Mutating a minibinder against an Asteroideae S-protein homolog

The starting design was a 64-residue helical minibinder, with its second and third helices and a loop lying against an S-protein homolog from Asteroideae. Every structure and effect described here was computed, and none rests on a binding measurement.

Target sequence: MNHRGNYFFLVLFISASYLAIRSYSCSKLKTKWTVYITNAVPDDIVVHIKSTDHDLGNHTISSNEVYSWTFCQKYFGTHFHGYFWWGSRYQSLALADQEILNICRIRFDGDEDCYWLVLADGFYVSASNKPFPDGWYKKKSW

Starting binder sequence: SQLFEELLQELREIRQEAKEANGGKVEFTADDRRRRYEIFQRAERTGVDADELYDALERLVDAQ

Backbone model:
């Protein structure tokens, strides 16, 4: 079984940021969510992401890079919170709660995507990864 | 409760329609998933136990 070439080819098609995404298979009745955080400030940021049941730990996101994760949702009840550092600046906010996921819930095909953009003035969310600012909602300032 | 059974019956109908539309195989369309989501929103707003409702639906979908 020769998988080295195939894995290498697959890695080349997926941005380095997407290599952190673990592929999940959710049961038929659940929704598979992928949440993306793009760092658009000119420095590294650090994010700590956690929910009641899962702590994803600290992640450094370089300028113009993306961190993402996937989870399965029954109907409601999943709440991820993010804690962000940019040098001496600090902020925290819900990254995936009922309000945020309702903003992002537009596909209804078993898979949903939620996009966060971290800019110098604050934190923006969208259901679609369109060029800023169209379709982006500001949720919090630094 | 009566409301629980009404919501569960709505979920049964979605499952049955999906099954009939796909030759006996349960496959949910985007519209089916939207309708199901709306039922769970109603459960939350009315105090119906959404976990119990989900578990009941899961048993229906898993049954042969």
């Amino acid at each position: 079984m020769n998988h080295r070439g195939n894995y290498f080819f697959l890695v080349l098609f997926i941005s380095a940021s997407y290599l952190a995404i673990r592929s999940y298979s959710c049961s038929k009745l659940k929704t598979k969510w992928t949440v993306y955080i793009t760092n658009a400030v000119p420095d590294d940021i650090v994010v700590h992401i956690k929910s009641t049941d899962h702590d994803l730990g600290n992640h450094t996101i370089s300028s113009n890079e993306v961190y993402s994760w996937t989870f399965c949702q029954k109907y409601f009840g999943t709440h991820f919170h993010g804690y962000f550092w940019w040098g001496s600046r600090y902020q925290s906010l819900a990254l995936a709660d009922q309000e945020i996921l309702n903003i992002c819930r537009i596909r209804f095909d078993g898979d949903e995507d939620c996009y966060w953009l971290v800019l110098a003035d604050g934190f923006y969310v969208s259901a679609s990864n369109k060029p800023f600012p169209d379709g982006w909602y500001k949720k919090k300032s630094w | 409760s009566q409301l629980f059974e009404e919501l569960l019956q709505e979920l049964r109908e979605i499952r049955q329609e999906a099954k009939e539309a796909n030759g006996g195989k349960v496959e949910f369309t985007a519209d089916d998933r939207r309708r199901r989501y709306e039922i769970f929103q109603r459960a939350e707003r009315t105090g119906v136990d959404a976990d119990e409702l989900y578990d009941a639906l899961e048993r229906l979908v898993d049954a042969q």

The site consisted mostly of target loops. The binder's helix 2 ran from target F108, D109 and G110, past R105, Y75 and F76, to Q98 and N102 in a target helix. Helix 3 met target K74 and Y75 and, together with the binder's loop residue F28, gathered around target L29. Each mutant was built on the best design so far, called the baseline, and compared with it. Mutations always name binder residues.

D51→F was predicted to diminish binding sharply. In helix 3, the aspartate had formed a salt bridge with target K74 and hydrogen bonds with Y75. The mutant could not be placed reliably, plausibly because a phenyl ring offers neither the charge nor the side-chain hydrogen bonding.

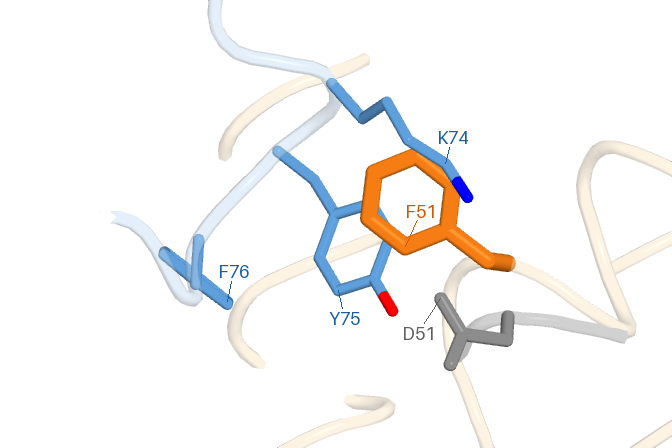
D51→F overlaid on the earlier pose near target K74, Y75 and F76, with the old side chain gray, the new one orange and target residues blue. Dashes in these pictures mark polar contacts in a single prediction; only those that persist from model to model count as bonds in the text.

F28→L/Y37→F ranked far lower. Binder F28 had rested against target K28 and L29, while Y37 in helix 2 had touched target F76, R105 and F108 and hydrogen-bonded to N102 and R105. The pair removed a ring at one site and a hydroxyl at the other, and with no dependable pose, their effects could not be separated.

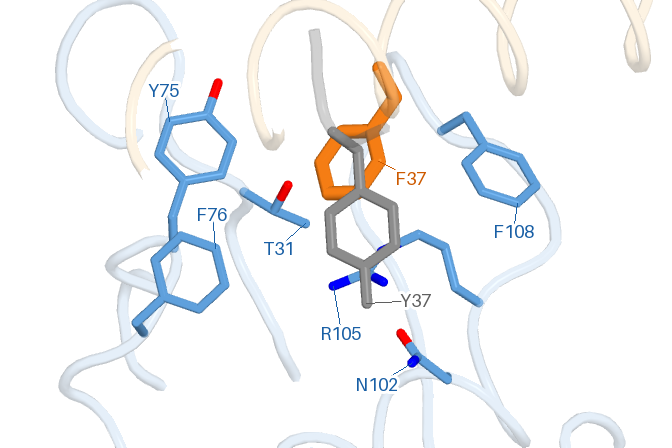
Y37→F among target Y75, F76, N102, R105 and F108.

With Y37→K/L57→H/E58→Q, predicted affinity decreased steeply, and the binder's position became uncertain. Lysine put a positive charge where the tyrosine ring had met target R105, and both helix 3 mutations altered neighbors of target L29. Charge repulsion or a poorer nonpolar fit could have contributed.

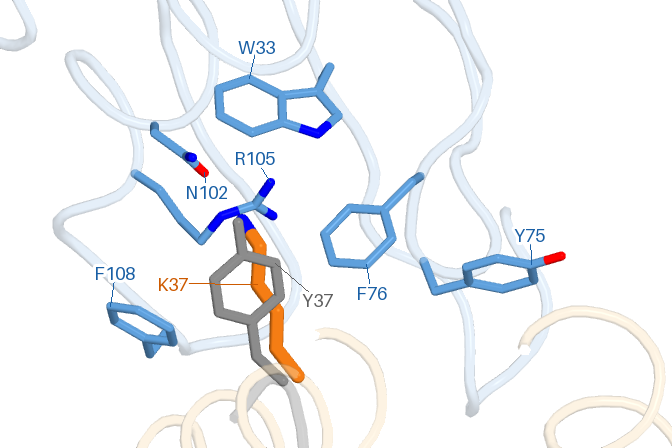
Y37→K superimposed on the earlier pose beside target F76, N102, R105 and F108.

A30→P/V61→A came out far behind in the prediction, with no trustworthy complex. Binder A30 had touched target F108 from helix 2, and V61 had touched target L29 from helix 3. Proline can distort a helix and alanine covers less surface than valine, so either was suspect.

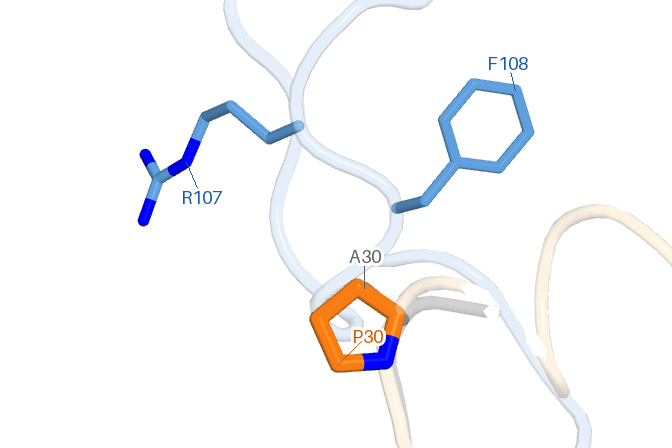
A30→P laid onto the earlier pose next to target R107 and F108.

Y54→W was predicted to strengthen binding. The tyrosine in helix 3 had lain against target L29, K74 and Y75, and tryptophan kept these neighbors while also reaching target K30. Its broader ring probably covered more of the leucine and the nonpolar stems of the lysines. Elsewhere, binder R33 gained hydrogen bonds to the target backbone at L29 and K30, while binder F28 lost touch with target K28. This mutant became the baseline.

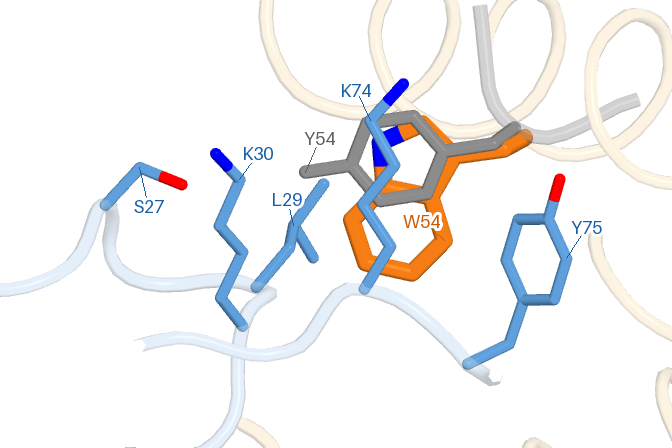
Y54→W with target L29, K30, K74 and Y75.

Predicted affinity increased with E44→M/D51→E/V61→Y. In helix 2, methionine kept the glutamate's contact with target F76 and added Q98. Binder D51 had by then been hydrogen-bonding to target Y75 without its original salt bridge; the longer glutamate gave up those bonds, paired with K74 and touched F76. Y61 stayed on target L29, as valine had.

Binder R36 and Y37 also gained contact with target Y75, and binder F28 returned to target K28, while R33 lost its hydrogen bonds to the target backbone. Better nonpolar coverage and the restored charge pair may both have helped, but no mutation could be credited alone. All three were carried forward.

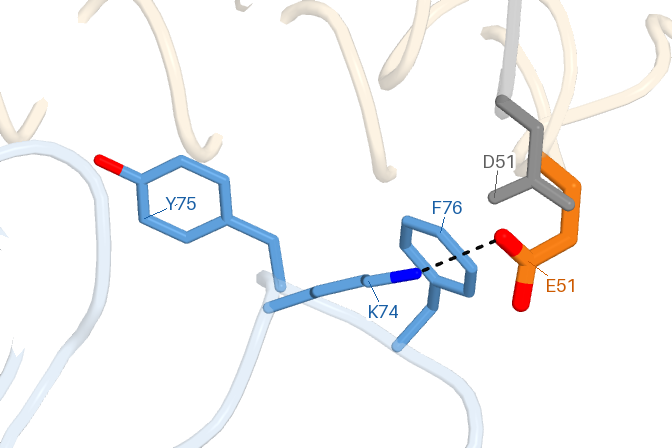
D51→E beside target K74, Y75 and F76.

Y37→H/A50→R/L57→E was predicted to weaken binding greatly, and the model found no convincing placement. Histidine shrank the ring lying among target Y75, R105 and F108. In helix 3, charged side chains replaced the alanine against target F76 and the leucine against L29, probably a poor match for those nonpolar partners.

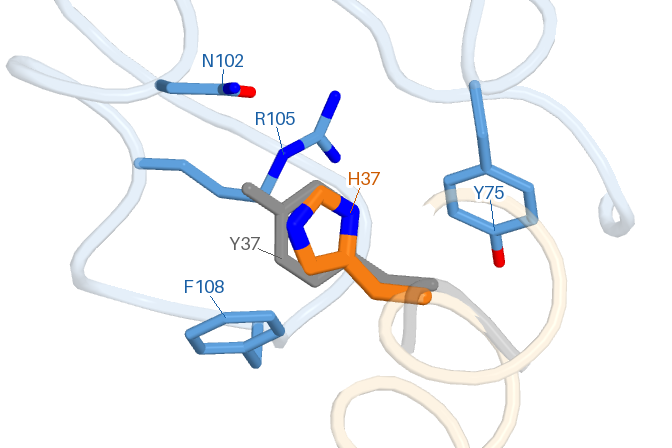
Y37→H overlaid on the earlier pose near target Y75, N102, R105 and F108.

R36→K/L57→D also ranked much lower. In helix 2, R36 had leaned on target Y75, whereas lysine only grazed target L29. Aspartate likewise kept little of the leucine's contact with L29. Binder E58 moved against L29, and Y61 took over target K28 from binder F28, but this evidently did not compensate. A short, charged side chain beside a leucine was a likely liability, though the loss at Y75 may also have mattered.

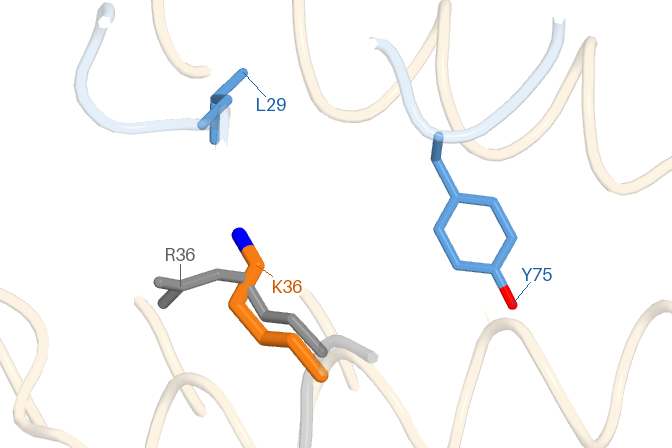
R36→K with target L29 and Y75.

A30→K/Q41→E left predicted affinity about the same. The new lysine kept the contact with target F108 and reached D109. In helix 2, Q41 had hydrogen-bonded to target Q98, N102 and the Y75 backbone, while glutamate held only N102, which binder Y37 now also rested against. Gains and losses may have cancelled, and neither mutation was kept.

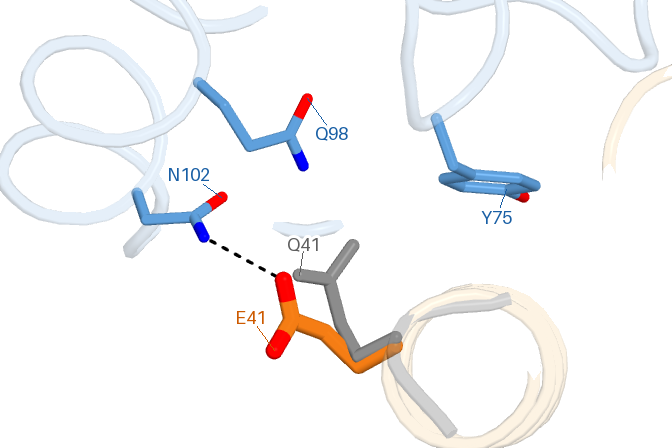
Q41→E near target Y75, Q98 and N102.

Y37→F/Q41→E came out ahead in the prediction. Phenylalanine stayed among target Y75, R105 and F108 and lay against N102 in place of the tyrosine's hydrogen bond. E41 hydrogen-bonded to target Q98 and N102, giving up the glutamine's bond to the Y75 backbone. The pair may have divided the work well, with a ring for nonpolar contact and a carboxylate to accept hydrogen bonds from the target's amides. It became the new baseline.

The hydroxyl at position 37 was thus dispensable here. That cast suspicion on F28→L in the earlier pair, although the surrounding sequence had since changed.

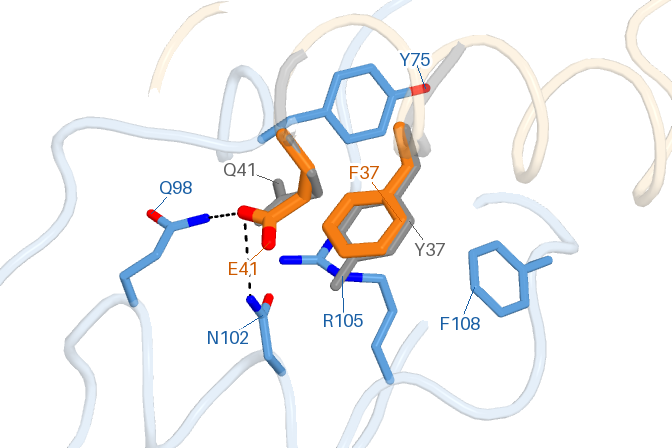
Y37→F/Q41→E among target Y75, Q98, N102, R105 and F108.

For R34→M/E58→D, predicted affinity fell a long way, and no reliable pose emerged. R34 in helix 2 had lain against target F108, whereas E58 had only brushed target L29. Losing an arginine beside an aromatic ring may have been costly, but aspartate is also less suited to a helix than glutamate.

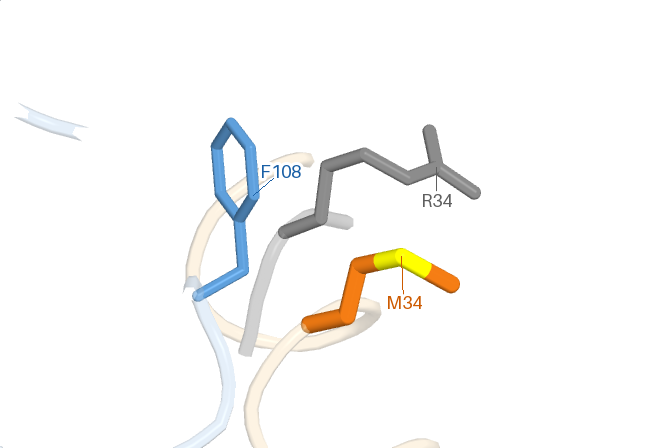
R34→M next to target F108.

A30→F alone was predicted to diminish binding severely, leaving the complex ill defined. Alanine had fitted against target F108, and lysine had been accommodated there in an earlier pair. A rigid ring may have crowded a spot from which a flexible chain could bend away.

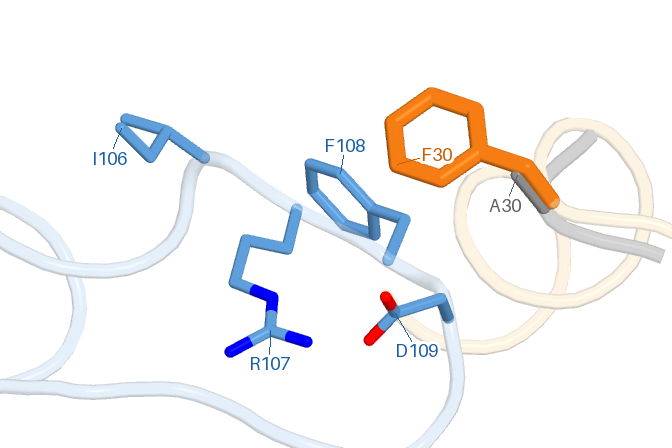
A30→F superimposed on the earlier pose by target R107, F108 and D109.

M44→R ranked about level with the baseline. Arginine kept the methionine's contact with target Q98 but lost F76, suggesting that this particular contact was not essential. Methionine was retained.

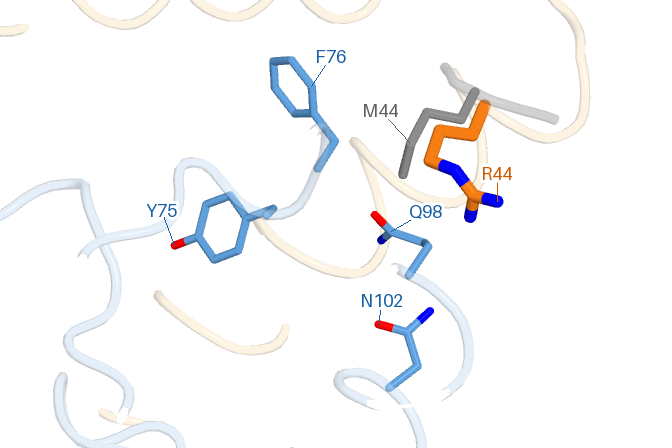
M44→R near target F76, Q98 and N102.

F37→I/F40→E/L57→Y came out well behind in the prediction and lacked a credible pose. It removed the ring at position 37, put a charge where F40 in helix 2 had met target Y75 and F76, and enlarged the side chain against target L29. Stripping aromatic rings from the middle of the interface was a plausible cause.

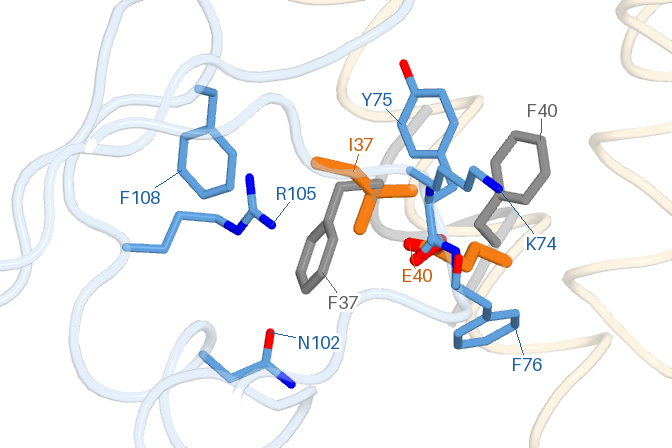
F37→I/F40→E with target Y75, F76, N102, R105 and F108.

F37→I by itself was predicted to weaken binding, though less drastically. Isoleucine still touched target Y75, R105 and F108 but no longer N102, and binder R36 switched from resting on Y75 to hydrogen-bonding with it. A branched side chain apparently filled this space less well than a flat ring. The milder loss implied that F40→E, L57→Y or both had added to the previous mutant's decline.

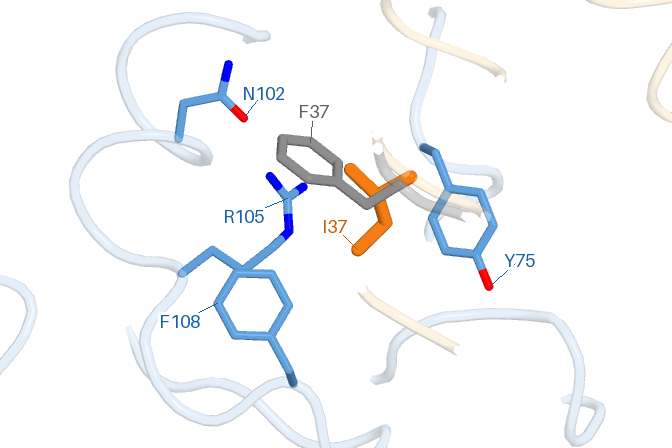
F37→I among target Y75, N102, R105 and F108.

R33→Q lowered predicted affinity markedly. From helix 2, the arginine had extended along target F108, D109 and G110, and with glutamine the model could not settle the binder in place. The shorter, neutral side chain may have lacked the reach or the charge for this acidic loop.

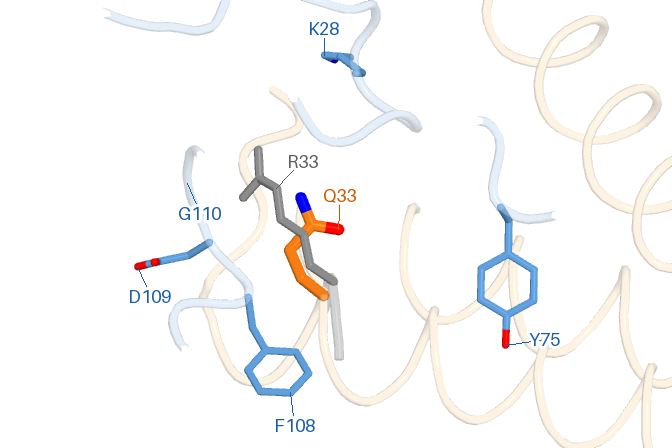
R33→Q facing target F108, D109 and G110.

R33→L likewise ranked far below the baseline, without a dependable pose. Leucine could in principle suit target F108, so nonpolar character alone seemed unable to replace arginine.

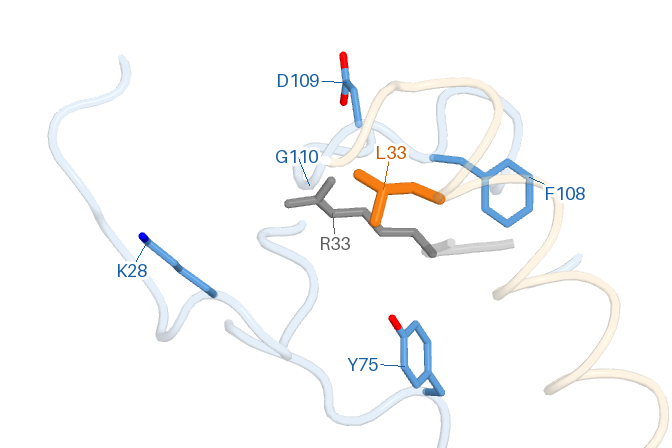
R33→L laid onto the earlier pose near target F108, D109 and G110.

R33→Y/E41→S/Y61→Q was predicted to cause a large loss of binding, again with uncertain placement. Besides removing the arginine, it shortened the side chain bonded to target Q98 and N102 and took a ring away from target L29. The result fitted a need for R33 but did not isolate it.

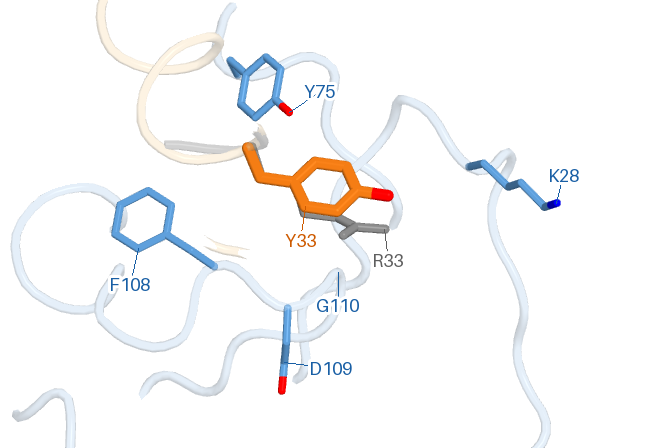
R33→Y overlaid on the earlier pose beside target F108, D109 and G110.

E58→F came out far behind in the prediction, with no secure binding position. The glutamate had made only glancing contact with target L29, so the contacts did not explain a loss this large.

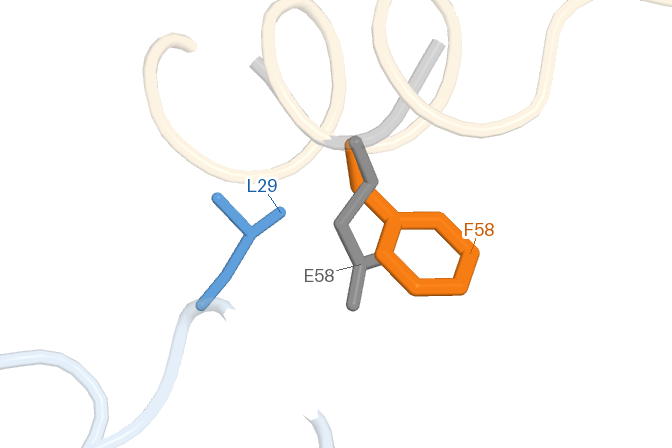
E58→F superimposed on the earlier pose next to target L29.

The best design overall carried Y37→F/Q41→E/E44→M/D51→E/Y54→W/V61→Y. It ranked far higher than the starting design, and its interface was predicted with confidence.

Final binder sequence: SQLFEELLQELREIRQEAKEANGGKVEFTADDRRRRFEIFERAMRTGVDAEELWDALERLYDAQ

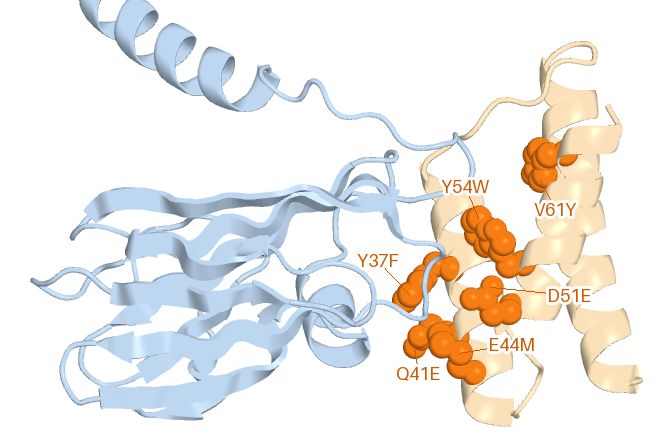
The final complex, with the target pale blue, the binder pale orange and side chains that differ from the start shown as orange spheres.

For this target, the predictions favored an aromatic center, with binder F37 among target Y75, N102, R105 and F108, and binder F40 against Y75 and F76. Tryptophan was preferred to tyrosine at binder position 54, spanning target L29, K30 and K74 through F76. Binder F28, L57 and Y61 completed a largely nonpolar cover over target L29, though their separate roles were not isolated. Around this center, the predictions favored arginine at binder position 33 along target F108 to G110, an acidic residue at 51 near target K74, and glutamate at 41, in combination with F37, facing target Q98 and N102. Binder position 44 accepted methionine or arginine.

The predictions argued against phenylalanine at binder positions 30, 51 and 58, isoleucine at 37, and any tested replacement of R33. Polar or charged residues at 57, and changes to R34 or R36, also accompanied large predicted losses, but only in combination with other mutations.